# Shaping a nanobody interface on a PaREP1 domain protein

The surface this nanobody covers is mostly helical, with hydrophobic side chains set among charged and polar ones. It belongs to a PaREP1 domain containing protein from the TACK group of archaea. All structures and binding effects described here are computed predictions, not experimental measurements.

Target sequence: MEGRVDIYLSDAEEFLNEAIEEFNNGVKSGDQLKIRDAAEKAWNAVVQATNALIFAFMKKVPASHWERRRLLRELELANQVIAQLGFRDRYSARERNFHELVFYEGIVDINDIKVELDKVRRYINDVKNVIQVISH

Starting nanobody: EVQLVESGGGVVQPGGSLRLSCAASGFTVKDHMLYWYRQAAGIERELIASILPGGRTWYVDSVKGRFTISRDNSENTMYLQMNSLRAEDTGLYYCATFFRRGRRITDVWGQGTLVTVSS

Predicted starting complex, target first:
């Protein structure tokens, strides 16, 4: 159980830590390409945390962002705590705000990105907390 | 209207303890994710603790074993018990939650309570 889940969670933490470091460096140096790369790493952190959640509850390995959203919907329908935490809407919002706006479209607002990085931290922690329920 | 109001901050010596309160109105703390953040001068707010609707908790490593998040559903209040306080714990402490209205998720924050750890 925990082997693949632990790998996904470790990858999520590493992506987020690297995103934060690269973001801070990009802000300090005025390098917007670093900030855009940091946004994609933050998005990948969400993807890996979502993979951990899906595998922990369903033993499935999603192959696309569409499949991750579909499986999150199935989890929310089956589990009230997961539904209350709103992972599907949070996943979609992070995709929009990091992958689409910052990375792909190059729209860089430093204060907005700081808020978005905090939301990734909360996402990962909430995933860890929910997964702990089935481990006990 | 949803509100969060922190209290319990103050001045304390290193090694001391404080208990922060976060009184909620307009919603039931039992059914929501609740968070404590702190903000030192010149630094971004840091998530330090959270509690799930089911009571499961999470802590950032720097406070693990020293701080305890809890809630009292009958008082509609969340708490942060802070023990073995250090100078680096000095800062403004906020409680927070979020709500879904349709597909929108909105954060709600308290105004903060100041904790100063100094000799």
């Amino acid at each position: 159980m925990e082997g693949r889940v632990d790998i996904y969670l470790s990858d999520a933490e590493e992506f987020l830590n690297e995103a934060i470091e690269e973001f801070n460096n990009g802000v300090k140096s005025g390098d917007q390409l670093k900030i855009r790369d940091a946004a994609e790493k933050a998005w990948n952190a969400v993807v890996q945390a979502t993979n951990a959640l899906i595998f922990a509850f369903m033993k499935k390995v999603p192959a696309s962002h569409w499949e991750r959203r579909r499986l999150l919907r199935e989890l929310e329908l089956a589990n009230q705590v997961i539904a209350q935490l709103g992972f599907r809407d949070r996943y979609s919002a992070r995709e929009r705000n990091f992958h689409e706006l910052v990375f792909y479209e190059g729209i860089v607002d430093i204060n907005d990105i700081k808020v978005e990085l905090d939301k990734v931290r909360r996402y990962i922690n909430d995933v860890k907390n929910v997964i702990q329920v089935i481990s006990h | 209207e949803v509100q969060l109001v922190e209290s319990g901050g103050g001045v304390v010596q290193p090694g001391g303890s404080l208990r922060l309160s976060c009184a909620a109105s307009g919603f039931t703390v039992k059914d929501h994710m609740l968070y404590w953040y702190r903000q030192a001068a010149g630094i971004e707010r840091e998530l330090i603790a959270s509690i799930l609707p089911g009571g499961r908790t999470w802590y950032v490593d720097s406070v693990k074993g020293r701080f305890t998040i809890s809630r009292d559903n009958s008082e509609n209040t969340m708490y942060l018990q802070m023990n073995s306080l250090r100078a680096e714990d000095t800062g403004l402490y906020y409680c927070a939650t979020f709500f879904r209205r349709g597909r929108r998720i909105t954060d709600v924050w308290g105004q903060g309570t100041l904790v100063t750890v100094s000799s």

Residues are numbered sequentially along each chain, without an antibody numbering scheme. Every mutation is in the nanobody, and each variant is compared with the parent sequence, meaning the best design up to that point.

## CDR3 and CDR1

The I105K/D107Y variant, altered twice in CDR3, has a far looser predicted hold on the target than the starting sequence. In the parent, binder I105 rests against target R90, and binder D107 forms a salt bridge with target R122. The variant cannot be placed reliably. A new positive charge near one arginine and a lost negative charge near another could both be costly, but their effects are not separated. Neither mutation is kept.

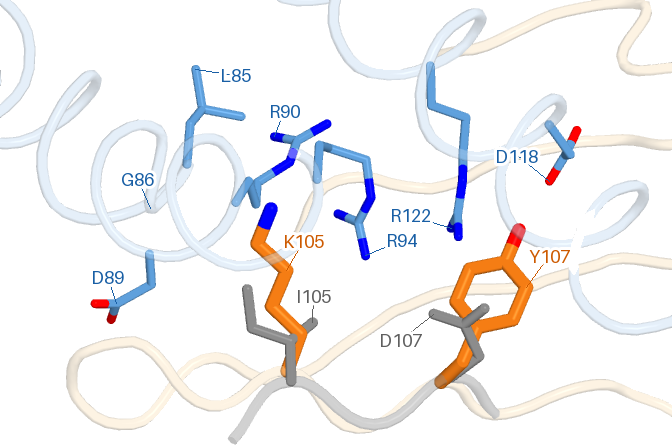
I105K and D107Y are laid onto the parent's pose near target R90 and R122, with old side chains gray, new ones orange and target residues blue. Throughout, dashed lines are the polar contacts of just the one model drawn; some don't hold up in repeat predictions, and the text doesn't count them.

The M33I variant, in CDR1, is predicted to be a stronger binder than the parent sequence. Methionine lies against target L85, whereas isoleucine meets target D126, and binder I105 gains a contact with target D89. The shorter, branched side chain may fit with less loss of flexibility. M33I is carried forward.

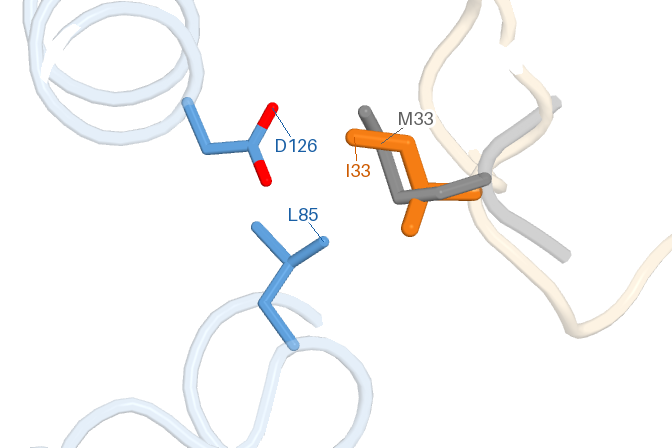
M33I is shown with target L85 and D126.

In CDR3, G102N is computed to be binding-neutral. Glycine only grazes target D89, and asparagine finds no lasting partner, although binder R100 now touches target D89. The position appears peripheral, and glycine stays.

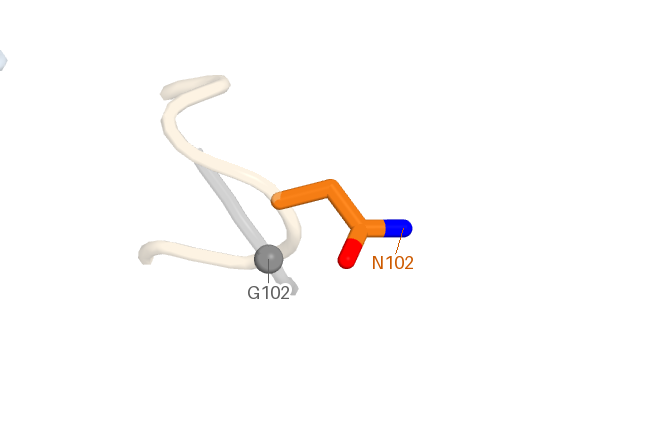
G102N is shown, with no target residue near enough to draw.

With F98V, also in CDR3, the modelled hold is far looser. The parent's phenylalanine lies against target L85 and R90, while the variant has no dependable binding geometry. An aromatic ring can cover both a leucine and part of an arginine, and valine is probably too small to do so. The mutation is dropped.

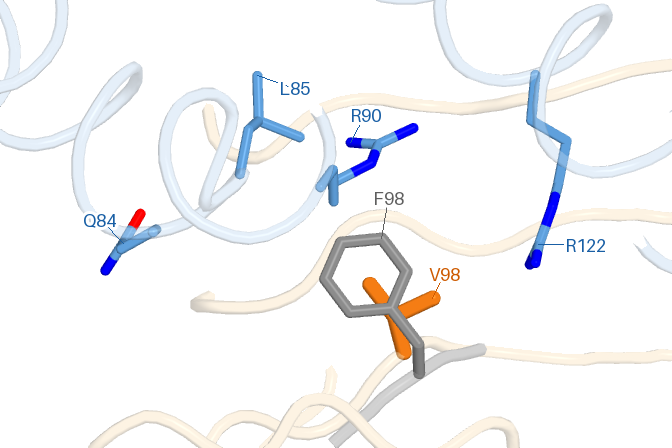
F98V is shown with target Q84, L85, R90 and R122.

The F98I variant is a weaker predicted binder than the parent sequence. Isoleucine still reaches target L85 and R90, but binder P53 loses its contact with target Q84, and binder R100 loses target G86. One more carbon than valine seems to preserve some packing, though not enough to keep the surrounding contacts in place. Phenylalanine stays.

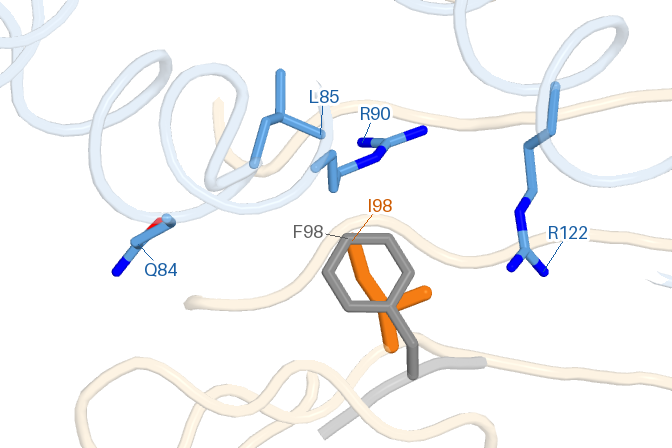
F98I is shown with target Q84, L85, R90 and R122.

Back in CDR1, Y35W is predicted to hinder binding severely. Tyrosine sits against target R122 and D126 and hydrogen-bonds to the aspartate. With tryptophan, no convincing complex emerges, perhaps because the larger ring crowds the site and lacks the hydroxyl. The parent is unchanged.

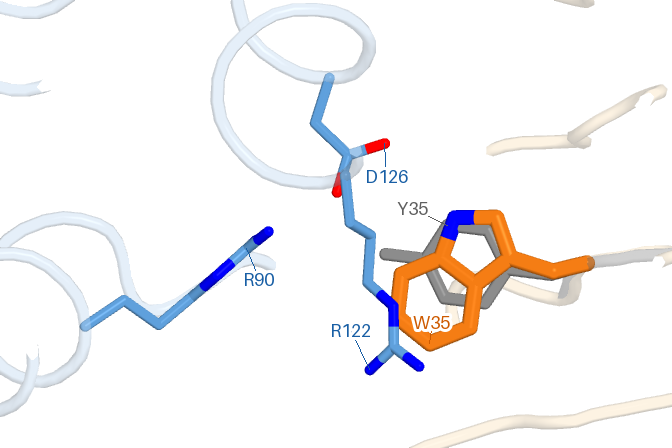
Y35W is overlaid on the parent's pose beside target R90, R122 and D126.

Judged against the parent sequence, Y35K has a much looser computed hold. The variant's position on the target is uncertain. Lysine could in principle pair with target D126, but it gives up the ring and would bring positive charge near target R122, which may outweigh that attraction. Tyrosine is retained.

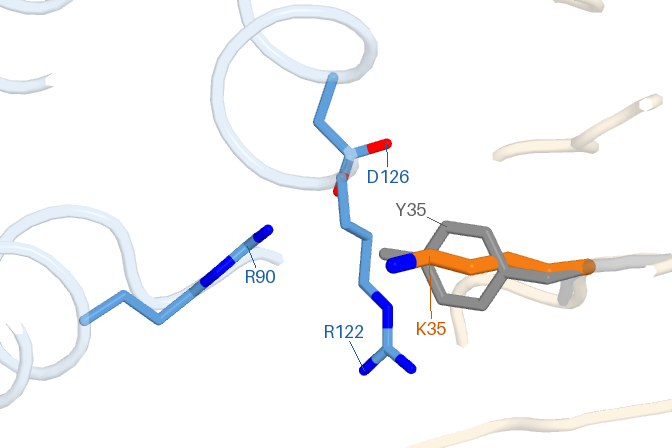
Y35K is overlaid on the parent's pose beside target R90, R122 and D126.

## CDR2 and its neighbouring loops

The W58L variant, in CDR2, is expected to bind more strongly than the parent sequence. Leucine keeps tryptophan's contacts with target N125 and N129 and adds target K128. Binder S50 gains hydrogen bonds to both asparagines, while binder I105 loses its contact with target D89. A smaller side chain plausibly lets CDR2 settle against the helix. W58L joins M33I in the parent.

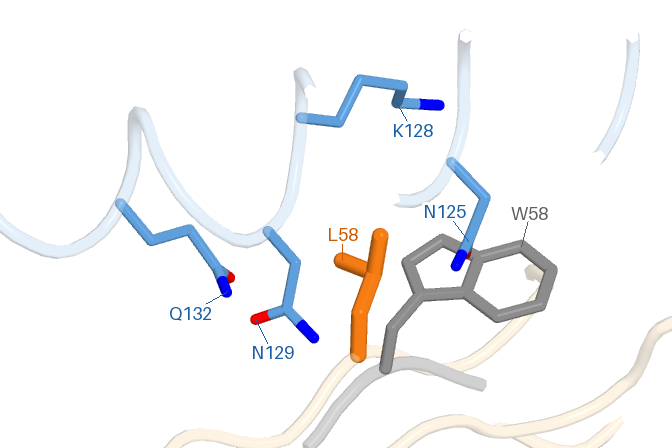
W58L is shown with target N125, K128, N129 and Q132.

Together, Y35D in CDR1 and R100Q in CDR3 greatly hinder predicted binding. The first removes the tyrosine that bonds to target D126 and puts a like charge near that aspartate. The second removes an arginine that hydrogen-bonds to the backbone of target A83, touches the target loop residue G86 and forms a salt bridge with target D89. Either could explain why no reliable complex is obtained, and both are discarded.

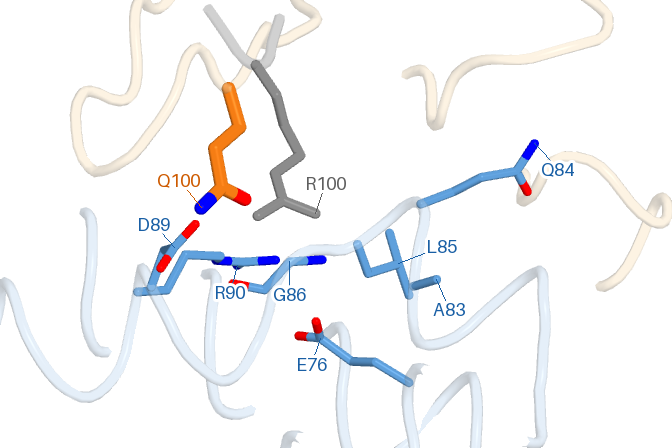
R100Q is laid onto the parent's pose near target E76, A83, G86 and D89.

With P53I in CDR2, the predicted hold is far looser than the parent's. Proline rests on target Q84, and the isoleucine variant has no well-defined placement. Proline's ring restricts the backbone, so the mutation may disturb the loop's shape while also adding bulk. It is not kept.

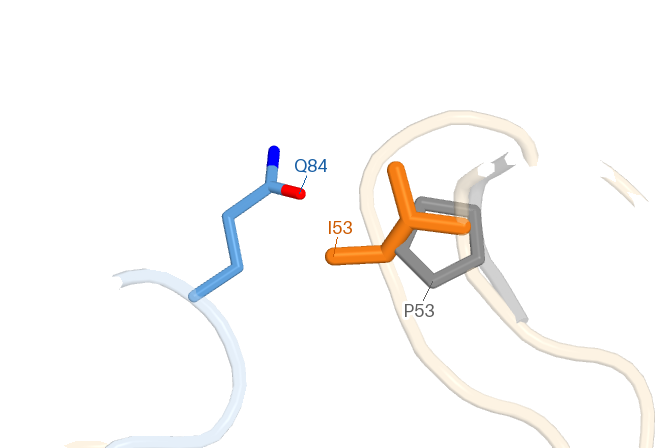
P53I is laid onto the parent's pose beside target Q84.

The L52F variant, one residue earlier, is modelled as a much weaker binder. Leucine fits against target N129 and V130, but the variant's contacts cannot be assigned with confidence. Both side chains are hydrophobic, which suggests that the ring's size or shape is the difficulty. Leucine stays.

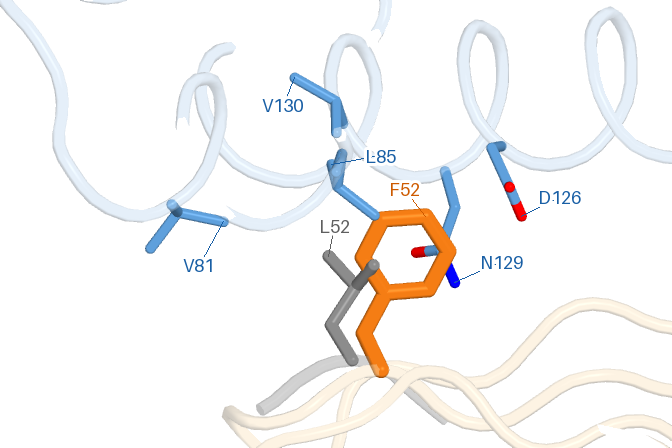
L52F is shown with target V81, L85, D126, N129 and V130.

In CDR3, F98D sharply hinders computed binding. The ring that covers target L85 and R90 is gone, and no trustworthy arrangement replaces the parent's. Any attraction to the arginine probably fails to repay the lost packing and the cost of burying a carboxylate beside leucine. The parent stands.

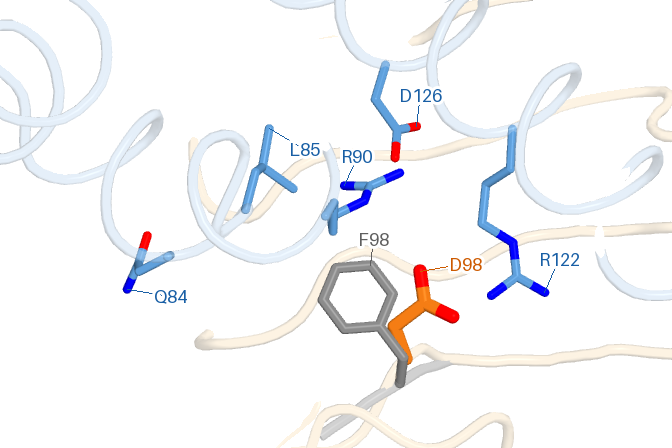
F98D is overlaid on the parent's pose near target L85, R90 and D126.

Against the parent sequence, R100H in the same loop gives a far looser predicted hold. Arginine engages target A83, G86 and D89 at once, whereas the histidine variant cannot be positioned reliably. Histidine is shorter and mostly uncharged at neutral pH, so it likely lacks the necessary reach and charge. Arginine is kept.

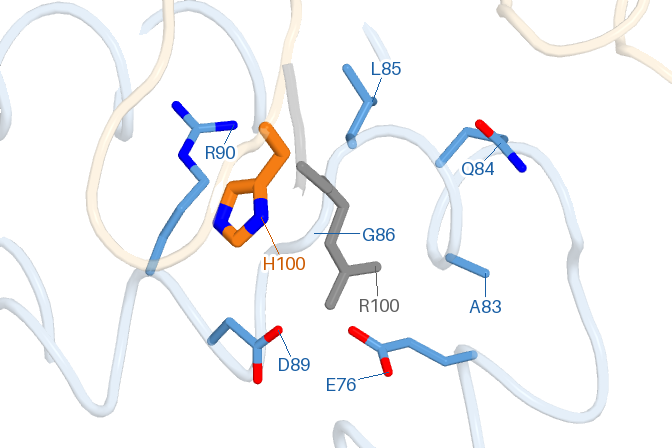
R100H is shown with target E76, A83, G86 and D89.

The P53A variant, in CDR2, is a weaker predicted binder. Alanine only brushes target Q84, and binder I33 loses its contact with target D126. The penalty is smaller than with isoleucine, consistent with a site that prefers proline's shape and accepts a small replacement more readily than a bulky one. Proline remains.

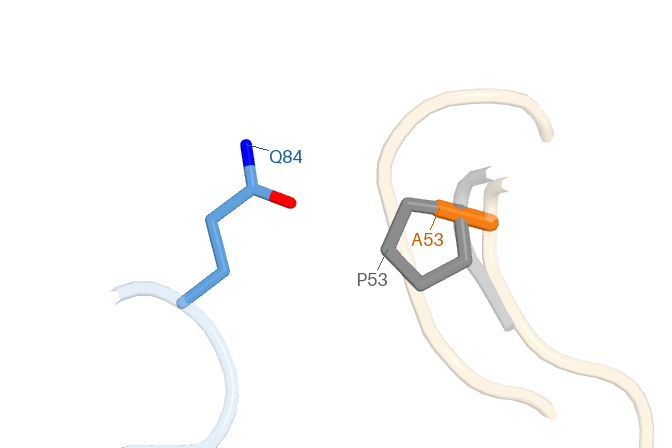
P53A is shown beside target Q84.

Pairing R56N in CDR2 with R103H in CDR3 helps predicted binding greatly. At binder position 56, asparagine keeps the contact with target V133 and trades a hydrogen bond to target H136 for bonds to the backbone and side chain of target N129. At binder position 103, histidine stays against target D89, with a hydrogen bond in place of the salt bridge. Shorter polar side chains may be easier to hold in position than arginines, but neither mutation can be credited alone. Both are carried forward.

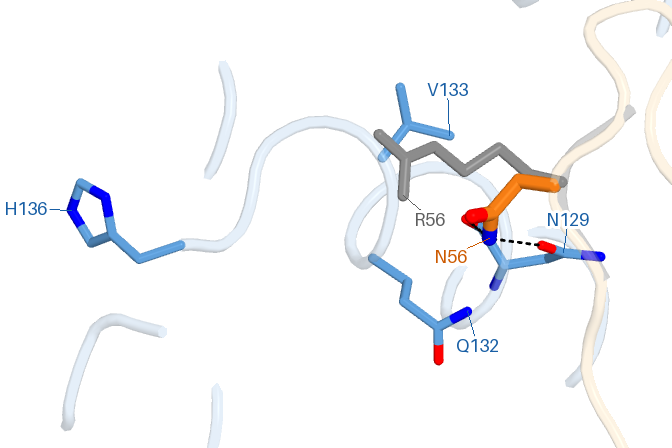
R56N is shown with target N129, Q132, V133 and H136.

## Around target D89 and R90

With G102L in CDR3, the modelled hold is neither firmer nor looser than that of the new parent. Leucine, like glycine, makes only glancing contact with target D89. As with asparagine, the added side chain seems to have little to engage, and it is not adopted.

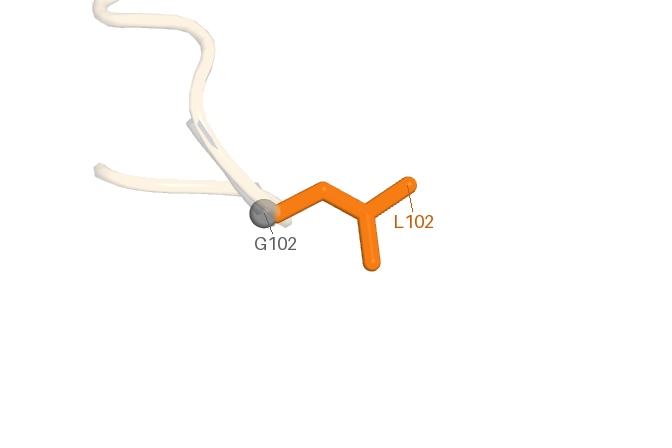
G102L is shown, with no target residue close enough to draw.

The I105L variant, further along CDR3, is an equivalent binder by prediction. Both isomers lie against target R90, suggesting that this contact is insensitive to where the side chain branches. Isoleucine stays.

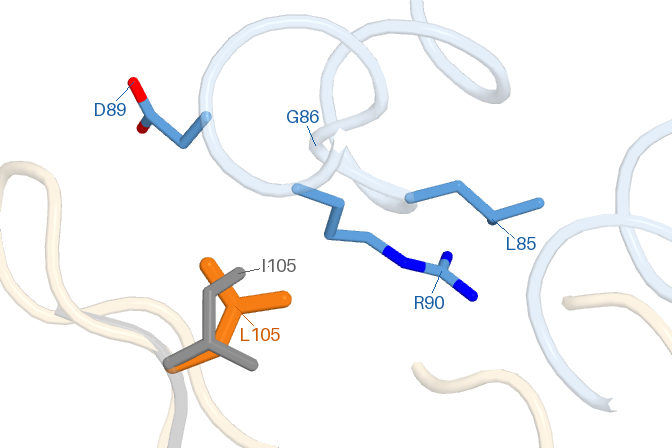
I105L is shown with target L85, G86, D89 and R90.

Combining Y35K in CDR1 with F98E in CDR3 is predicted to hinder binding severely. Charged side chains replace the tyrosine at target R122 and D126 and the phenylalanine at target L85 and R90, leaving no credible model of the complex. Y35K alone is already very damaging in an earlier parent, so the share due to F98E is unknown. Neither is kept.

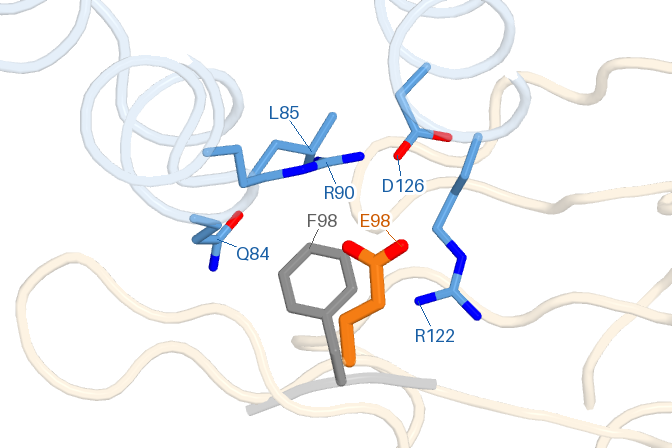
F98E is laid onto the parent's pose near target L85, R90, R122 and D126.

## The whole interface

The best design overall carries M33I, R56N, W58L and R103H. It is predicted to bind far better than the starting nanobody, and its interface is modelled with confidence.

Final nanobody: EVQLVESGGGVVQPGGSLRLSCAASGFTVKDHILYWYRQAAGIERELIASILPGGNTLYVDSVKGRFTISRDNSENTMYLQMNSLRAEDTGLYYCATFFRRGHRITDVWGQGTLVTVSS

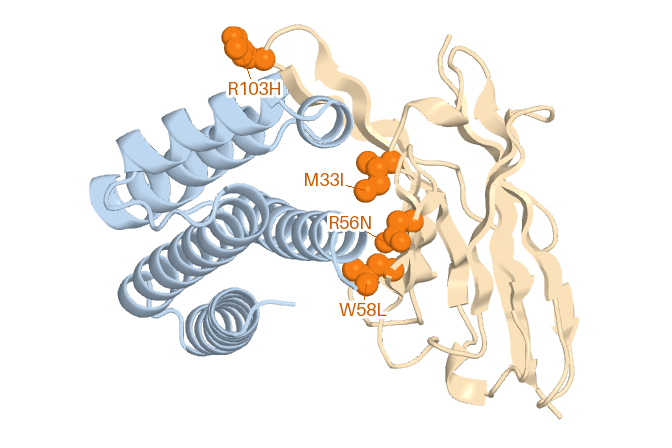
The final complex is shown with the target pale blue, the binder pale orange and the side chains that differ from the start as orange spheres.

The predictions favor a binder with two aromatic anchors: F98 against target L85 and R90, and Y35 against target R122 and D126, hydrogen-bonded to the latter. They also favor a long, positive side chain at binder position 100, where arginine in the final model reaches target E76, D89 and the A83 backbone. Binder D107 pairs with target R122 and binder E44 with target K114, although neither salt bridge is tested in isolation.

Along the target helix from N125 to V133, moderate size and close fit are preferred: isoleucine at binder position 33 and leucine at 52 and 58, with binder S50 supplying hydrogen bonds. Binder N56 on that helix and binder H103 at target D89 are favored as a pair. Proline suits binder position 53, beside target Q84. Binder position 102 tolerates both replacements tried, and 105 accepts either leucine or isoleucine.

On the binder, the predictions argue against larger rings at 35, 52 and 58, charged residues in place of either aromatic anchor, smaller side chains at 98 or 100, and loss of the proline at 53.